# Side-chain replacements in a minibinder against a Brachionus glycosyl hydrolase

The starting design is a 73-residue helical minibinder with no reliably predicted position on its target, a glycosyl hydrolase from Brachionus. All structures and binding changes here are computed, not measured.

Target sequence: MKLFFIYLIVVISLKLSNSCEPPDCDRLDCGTCGNACCSLEFLLQPDPNTLNIMISSLLHNGGPDDHYKFVTSSDLRPYNISCNFILQGIHTTLVKKYNDTLNFAIFPETSQKYFQSRMRAFSISQIGGAYCDEGQNYKNLIYLIKNLNVEYIENHVAGCEPTPRR

Starting binder: QRRRYSDEELEDFTLEEFIEFLKEEARRGGFDLNNPDDWFKPGSSPPPPSSGGSRSFLEYLFRFFIYKFLRKK

Computed backbone of the complex, before any changes:
């Protein structure tokens, strides 16, 4: 029964995601759909709990440009899985007031002692067919991360570049 | 039973039961939720049985956590 129920949820989720219809924004990579998006991976000096608090606080306070909003944060540490925190926020563009969804998954980094967190960060435009974002999804992430004032290393995963017009 | 899926059907799981189920399905598919390296592999996406899914398991798991913690009535 529970296995069947989870299977059905997965099928629905995959179908919705495969349609490339907006706003399928609850994701952590760009997938194969052509919505404007940016996926980055960071190593960051603070531990996961401190990082979660810092990012949550910055989103709650409007971020660097007062156009960020906090949506949710979840502490996953009690569940004995390697992901410690997930967060979601929104950024609203300044001129045209389009919404971009921001998703974060924070993990402990244990391969060395200095960077204590590894994070997958993702920004995607909520408007379907927004293929040319002029780097807005990249800016959404990097402006937020720079304003944490912590040491980090950025690695590209997917997207993050404006689509050329021609 | 296949027409629509309701919040009531999702409410049958405790979060602990859901996590344990997800760990077992991931392990059968070669993804270990307890192994950080499996979360960061590009294209590491064990599909659920008969689903044909092509998504990373991280996206899949993130969607279920958002649903469970954020999208209540």
């Amino acid at each position: 029964m529970k296995l069947f129920f989870i299977y059905l949820i997965v099928v629905i989720s995959l179908k919705l995601s495969n349609s490339c219809e907006p706003p399928d924004c609850d994701r952590l990579d760009c997938g194969t759909c052509g919505n404007a998006c940016c996926s980055l991976e960071f190593l960051l000096q603070p531990d996961p709990n401190t990082l979660n608090i810092m990012i949550s606080s910055l989103l709650h306070n409007g971020g660097p440009d007062d156009h960020y909003k906090f949506v949710t944060s979840s502490d996953l540490r009690p569940y004995n899985i390697s992901c410690n925190f997930i967060l979601q926020g929104i950024h609203t563009t300044l001129v045209k007031k389009y919404n971009d969804t921001l998703n974060f998954a924070i993990f402990p980094e244990t391969s060395q002692k200095y960077f204590q967190s590894r994070m997958r960060a993702f920004s995607i435009s909520q408007i379907g067919g927004a293929y040319c974002d002029e780097g807005q999804n990249y800016k959404n992430l990097i402006y937020l991360i720079k304003n944490l004032n912590v040491e980090y290393i950025e690695n590209h995963v997917a997207g993050c570049e404006p689509t050329p017009r021609r | 039973q296949r027409r629509r899926y309701s919040d009531e059907e999702l409410e049958d799981f405790t979060l602990e039961e859901f996590i344990e189920f997800l760990k077992e399905e991931a392990r059968r598919g070669g993804f270990d939720l307890n192994n950080p390296d499996d979360w960061f592999k590009p294209g590491s996406s064990p599909p659920p049985p008969s689903s044909g899914g092509s998504r990373s398991f991280l996206e899949y798991l993130f969607r279920f956590f958002i649903y469970k913690f954020l999208r209540k009535k």

Each mutant is made from, and compared with, the current lead, initially the starting design.

## P36E and F64Y

What's the binding verdict on P36E with F64Y?

Prediction: Unfavorable, with weaker binding. The binder's third helix gains a negative charge and its fourth a hydroxyl. Neither design docks convincingly, so contacts cannot explain the decline.

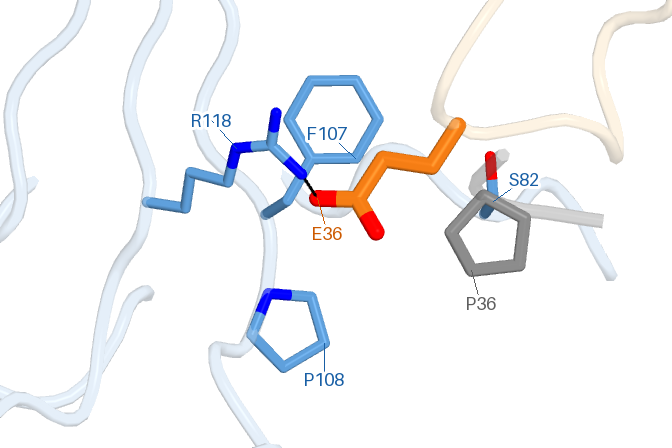
P36E near target Ser82, Phe107 and Arg118, with the old side chain gray, the new orange and target residues blue. Each close-up shows one of several predicted models, with close polar atoms joined by dashes; the description keeps to bonds found in a majority of the models.

## F13G and F64Y

Could F13G with F64Y boost binding?

Prediction: No, binding likely stays level. Removing a ring from a binder loop while adding the same hydroxyl leaves the placement unresolved.

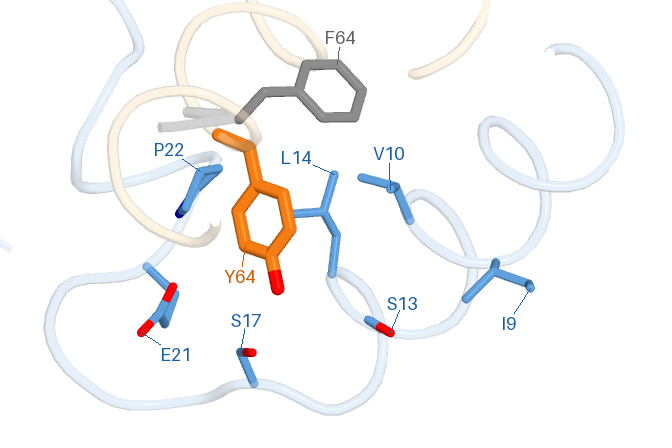
F64Y near target Val10, Ser13 and Leu14.

## L10D and L15I

What is the expected effect of L10D with L15I?

Prediction: Essentially none. With aspartate in its first helix and isoleucine in its second, the binder still finds no definite site.

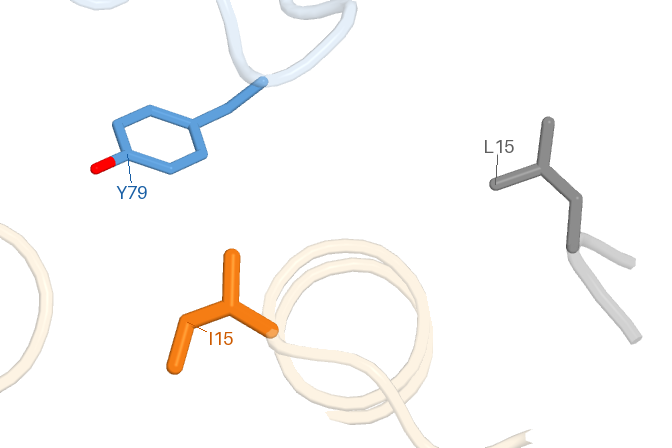
L15I near target Tyr79, with the old binder overlaid on the new pose.

## F62M and F65Q

Do F62M and F65Q improve binding?

Prediction: Yes, greatly. The previously unplaced binder settles against the target's strands. Its Met62 lies against target Asn103, Phe104 and Ala105, while its Gln65 hydrogen-bonds to target Ser74 and touches Ile86 and Gln88. Flexible and polar side chains may suit this partly polar surface better than two rigid rings, though neither replacement is tested alone. This mutant becomes the current lead.

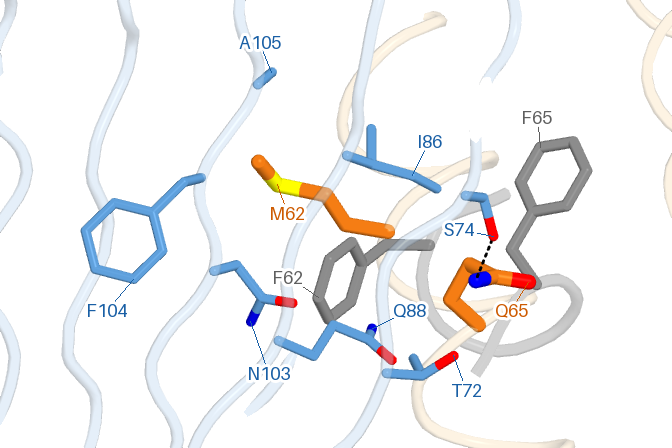
F62M and F65Q with target Ser74, Ile86, Gln88 and Asn103.

## N34S and N35D

Can N34S with N35D be regarded as beneficial?

Prediction: No, it is highly detrimental. Both binder loop positions only graze the target around Ser82, before and after. Yet the binder shifts, and its Asp37 loses a salt bridge to target Arg118, suggesting that this loop helps position the neighboring helix.

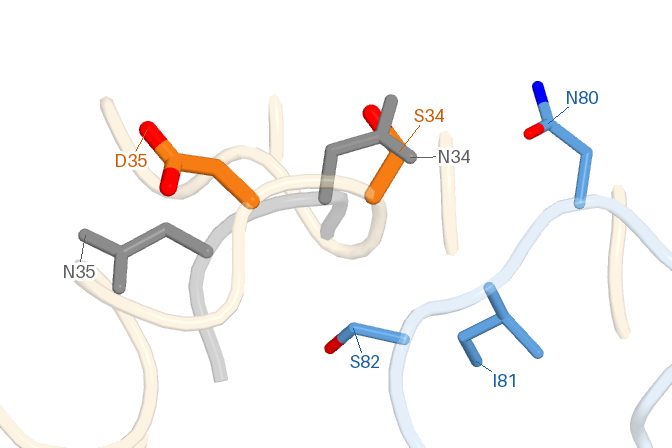
N34S and N35D near target Asn80, Ile81 and Ser82, with the old binder overlaid on the new pose.

## I19Y and W39R

With I19Y and W39R, would the binder hold on more firmly?

Prediction: No, far less firmly. In the current lead, Ile19 rests on target Tyr79 and Ile81, while binder Trp39 covers target Ile81, Cys83 and Phe107 and hydrogen-bonds to Ser82. The mutant has no dependable placement, plausibly because added bulk and charge disrupt this hydrophobic patch.

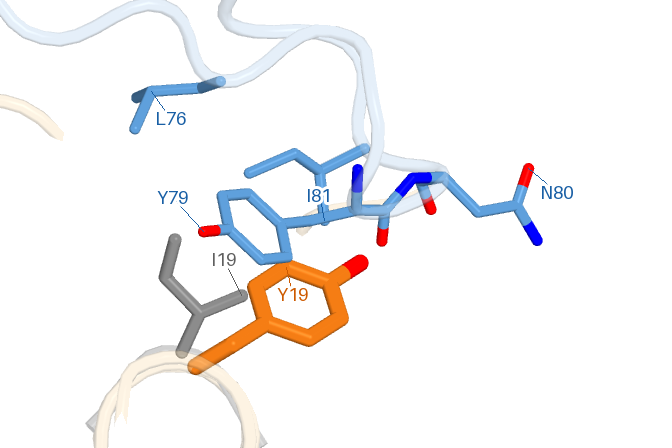
I19Y near target Tyr79 and Ile81, with the mutant overlaid on the earlier pose.

## M62L and Y67M

What's the verdict on M62L with Y67M?

Prediction: Unfavorable, with weaker binding. Binder Leu62 keeps target Asn103 but trades Phe104 and Ala105 for Ile86. Binder position 67 makes no lasting contact either way. The binder moves and loses salt bridges to target Asp26 and Glu21, perhaps because branched leucine fits differently.

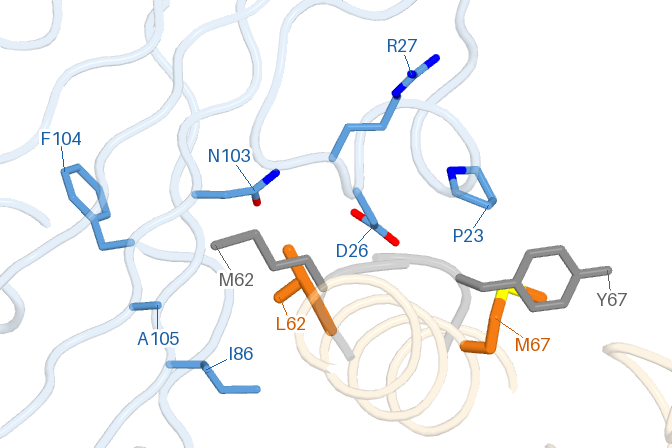
M62L and Y67M with target Asp26, Ile86 and Asn103.

## N34D and M62I

Could N34D with M62I strengthen binding?

Prediction: No, it likely reduces binding sharply. Binder position 34 still only skims the target, but binder Ile62 leaves methionine's site for target Gln88. The pose changes and the salt bridge to target Arg118 disappears. Branching, the new charge or both could be responsible.

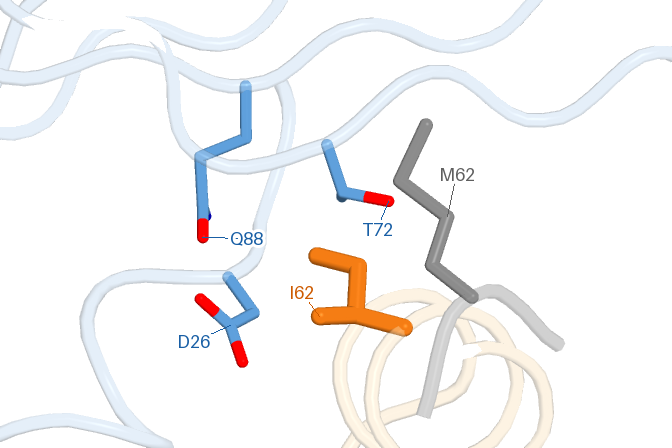
M62I near target Asp26, Thr72 and Gln88, with the old binder overlaid on the new pose.

## P36E

What effect is expected from P36E alone?

Prediction: Greatly diminished binding. Binder Pro36 sits against target Ser82 and Phe107. Glutamate keeps the latter contact and pairs with target Arg118, but approaches the like-charged Glu109. The binder shifts and its Asp37 loses that same arginine, so one salt bridge merely replaces another.

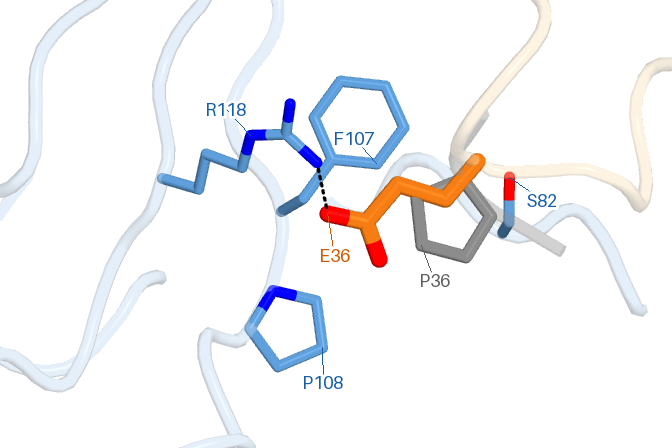
P36E with target Ser82, Phe107 and Arg118.

## L58Y

Does L58Y improve binding?

Prediction: Yes. Binder Tyr58 retains leucine's contacts with target Ala105 and Arg120 and also reaches Leu28. Binder Gln65 gains hydrogen bonds to target Leu87 and Gln88, suggesting that the larger ring seats the helix better. This mutant becomes the current lead.

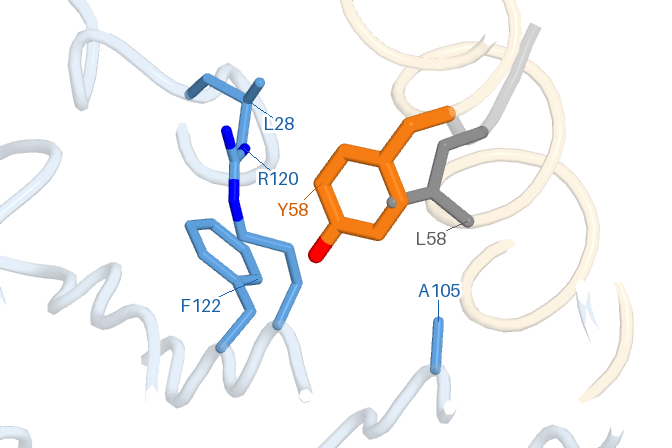
L58Y with target Leu28, Ala105 and Arg120.

## F69Y and K72Y

Are F69Y and K72Y beneficial for engaging the target?

Prediction: No, they are inconsequential. Binder Phe69 only brushes target Val71 and Gln88, whereas tyrosine packs against these, Ile90 and Thr101, and hydrogen-bonds to Gln126. Binder position 72 stays unengaged, and binder Ile66 loses target Asp26. The extra contacts bring no evident gain, and the pair is not kept.

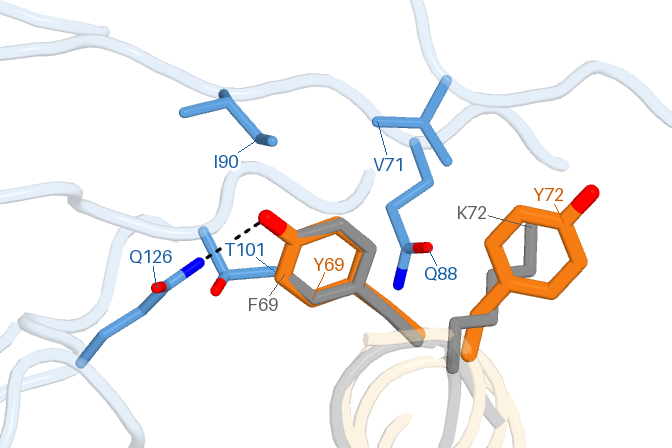
F69Y and K72Y with target Val71, Gln88 and Gln126.

## Y58L and M62F

Would Y58L with M62F give a firmer hold?

Prediction: No, a much looser one. Binder Leu58 loses tyrosine's steady contacts. Binder Met62, now lying against target Asp26, Arg27, Leu28 and Phe122, gives way to a ring that keeps only Leu28. The pose shifts, and binder Gln65 loses its newly gained hydrogen bonds.

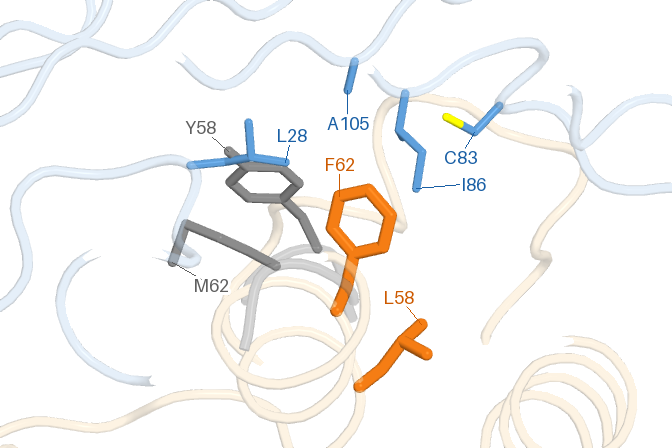
Y58L and M62F near target Leu28, Ile86 and Ala105, with the old binder overlaid on the new pose.

## E16K and E59G

What's the binding verdict on E16K with E59G?

Prediction: Unfavorable, with weaker binding. Binder position 16 touches target Tyr79 with either charge. Binder Gly59 loses glutamate's packing against target Leu28, and the pose shifts. Glycine may also loosen the helix.

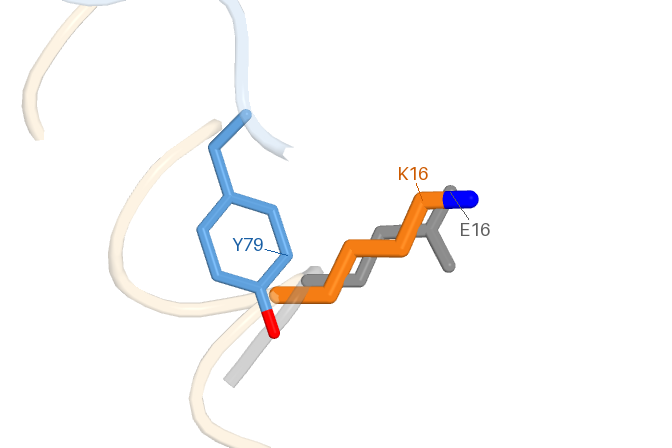
E16K beside target Tyr79, with the old binder overlaid on the new pose.

## N34R and I66N

Could N34R with I66N boost binding?

Prediction: Yes, it likely does. Binder Arg34 rests on target Asn80, replacing a hydrogen bond to its backbone. Where binder Ile66 packs against target Asp26, Asn103 and Phe122, asparagine hydrogen-bonds to Gln88 and Asn103. Matching amides with amides plausibly helps, although the replacements' effects cannot be separated. This mutant becomes the current lead.

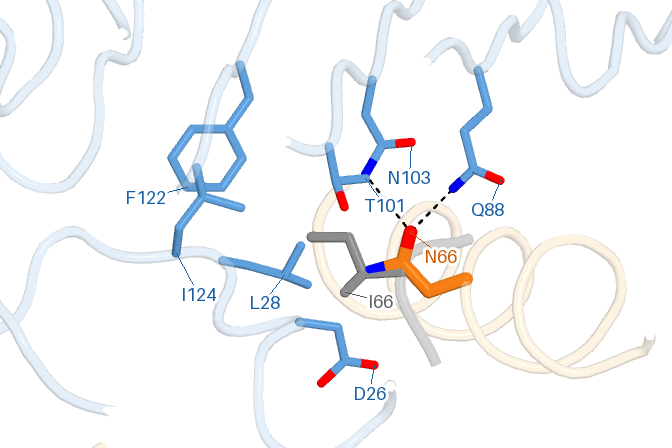
I66N with target Asp26, Gln88, Asn103 and Phe122.

## N66Y and F69Q

What should N66Y with F69Q do to binding?

Prediction: It is expected to diminish binding. Binder Tyr66 gives up asparagine's hydrogen bonds to lie against target Pro22 and Pro23. Binder Gln69 adds a hydrogen bond to target Thr72, which phenylalanine only touches, but the binder shifts and its Gln65 loses bonds to target Leu87 and Asn103.

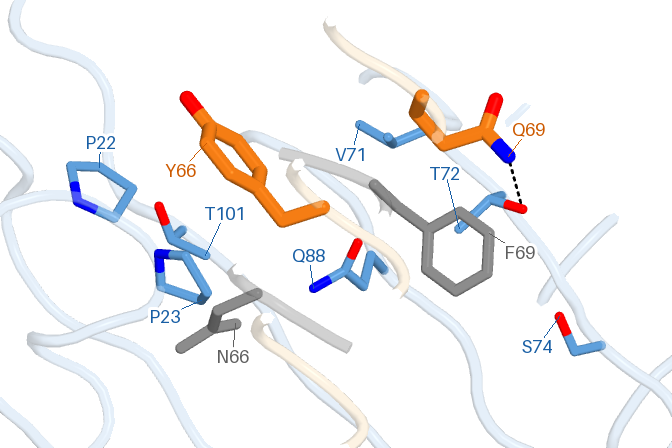
N66Y and F69Q with target Pro22, Pro23 and Thr72.

## P36E

Does P36E improve binding in the current lead?

Prediction: No, it makes binding worse. Proline's packing against target Ser82 gives way to a backbone hydrogen bond, contact with Phe107 and a salt bridge with Arg118. However, the glutamate lies near target Glu41, and repulsion may outweigh those gains.

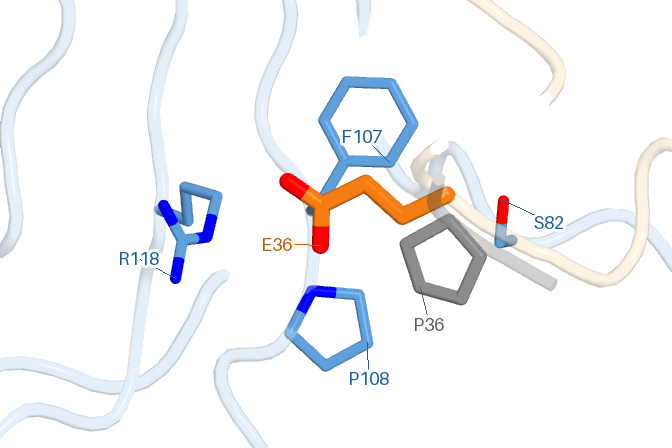
P36E beside target Ser82, Phe107 and Arg118.

## P36E and F69Q

Can P36E with F69Q be considered beneficial?

Prediction: No, it is strongly detrimental. Binder Glu36 leaves target Ser82 and pairs with Arg118 close to Glu109, again suggesting repulsion. Binder position 69 exchanges target Thr72 for Val71 and Gln88. The drop exceeds that for P36E alone, so F69Q appears to add harm here.

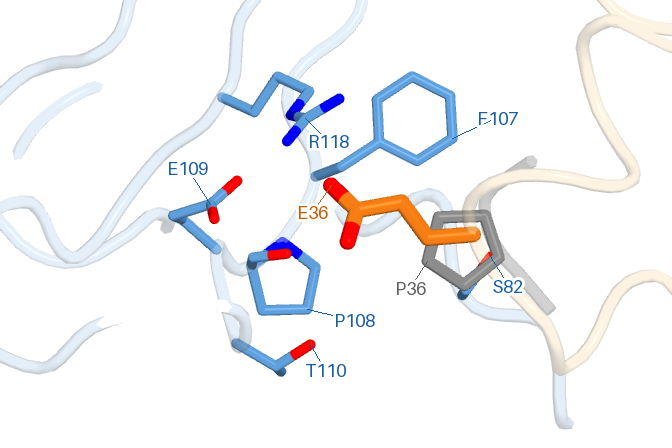
P36E with target Phe107, Glu109 and Arg118.

## Y58L

With Y58L, would the binder grip more firmly?

Prediction: No, less firmly. Leucine keeps target Ala105 and Arg120 and adds Phe107, but the binder moves and its Gln65 loses the hydrogen bond to target Leu87. This supports a positioning role for tyrosine.

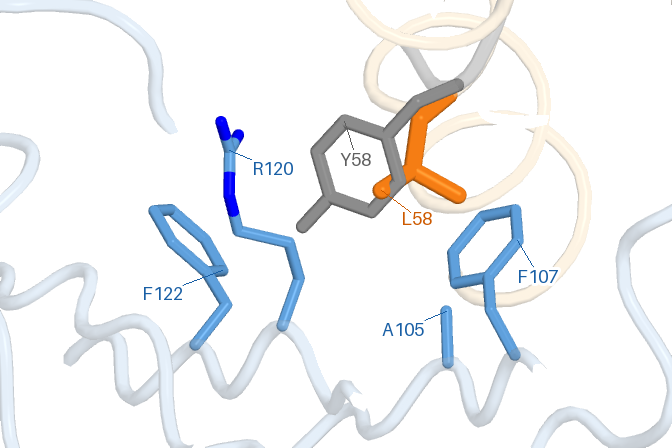
Y58L with target Ala105, Phe107 and Arg120.

## F69I and L70F

What's the verdict on F69I with L70F?

Prediction: Unfavorable, with weaker binding. Binder position 69 moves from target Thr72 to Val71 and Gln88. Binder position 70 leaves target Ile90 and Thr101 for Pro22, Cys25 and Gln126, perhaps because a ring fits leucine's site poorly.

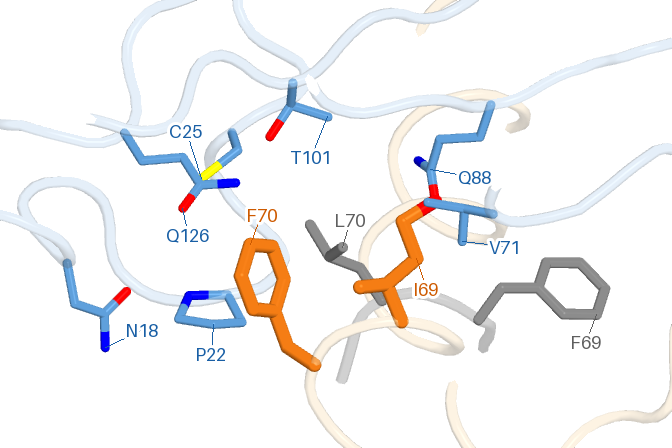
F69I and L70F with target Pro22, Cys25, Val71 and Gln88.

## The resulting design

The best design carries N34R, L58Y, F62M, F65Q and I66N. It has a confidently modelled interface and is predicted to bind far better than the start.

Final binder: QRRRYSDEELEDFTLEEFIEFLKEEARRGGFDLRNPDDWFKPGSSPPPPSSGGSRSFYEYLMRFQNYKFLRKK

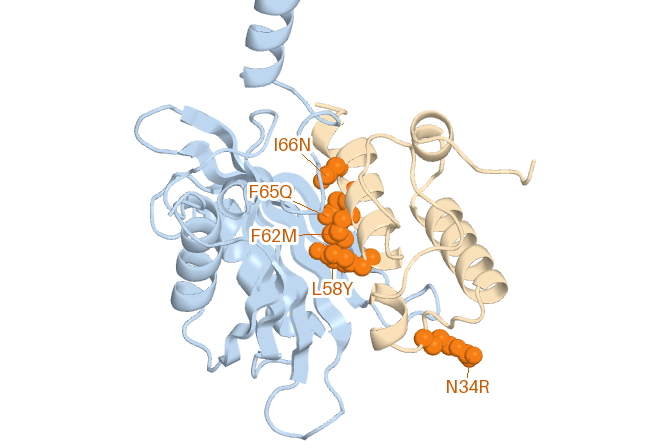
The final complex, with the target pale blue, the binder pale orange and side chains changed from the start as orange spheres.

## What does this target want from a binder?

The predictions favor a fourth helix lying across the target's strands, with tyrosine at 58, flexible methionine at 62, and amides at 65 and 66 that hydrogen-bond around target Leu87, Gln88 and Asn103. Binder Glu59 and Leu70 add packing, and binder Arg63 pairs with target Asp26.

They also favor keeping the binder's hydrophobic Leu15, Ile19, Trp39 and Phe40 against the patch around target Tyr79, Ile81 and Phe107, with binder Pro36 retained and binder Asp37 paired with target Arg118.

The clearest replacements to avoid are glutamate at binder position 36 and leucine at 58. Paired replacements argue more tentatively against branched or aromatic residues at 62, acids at 34 or 35, rings at 19, 66 or 70, arginine at 39 and glycine at 59. In these models, a new contact seldom pays if it displaces existing ones.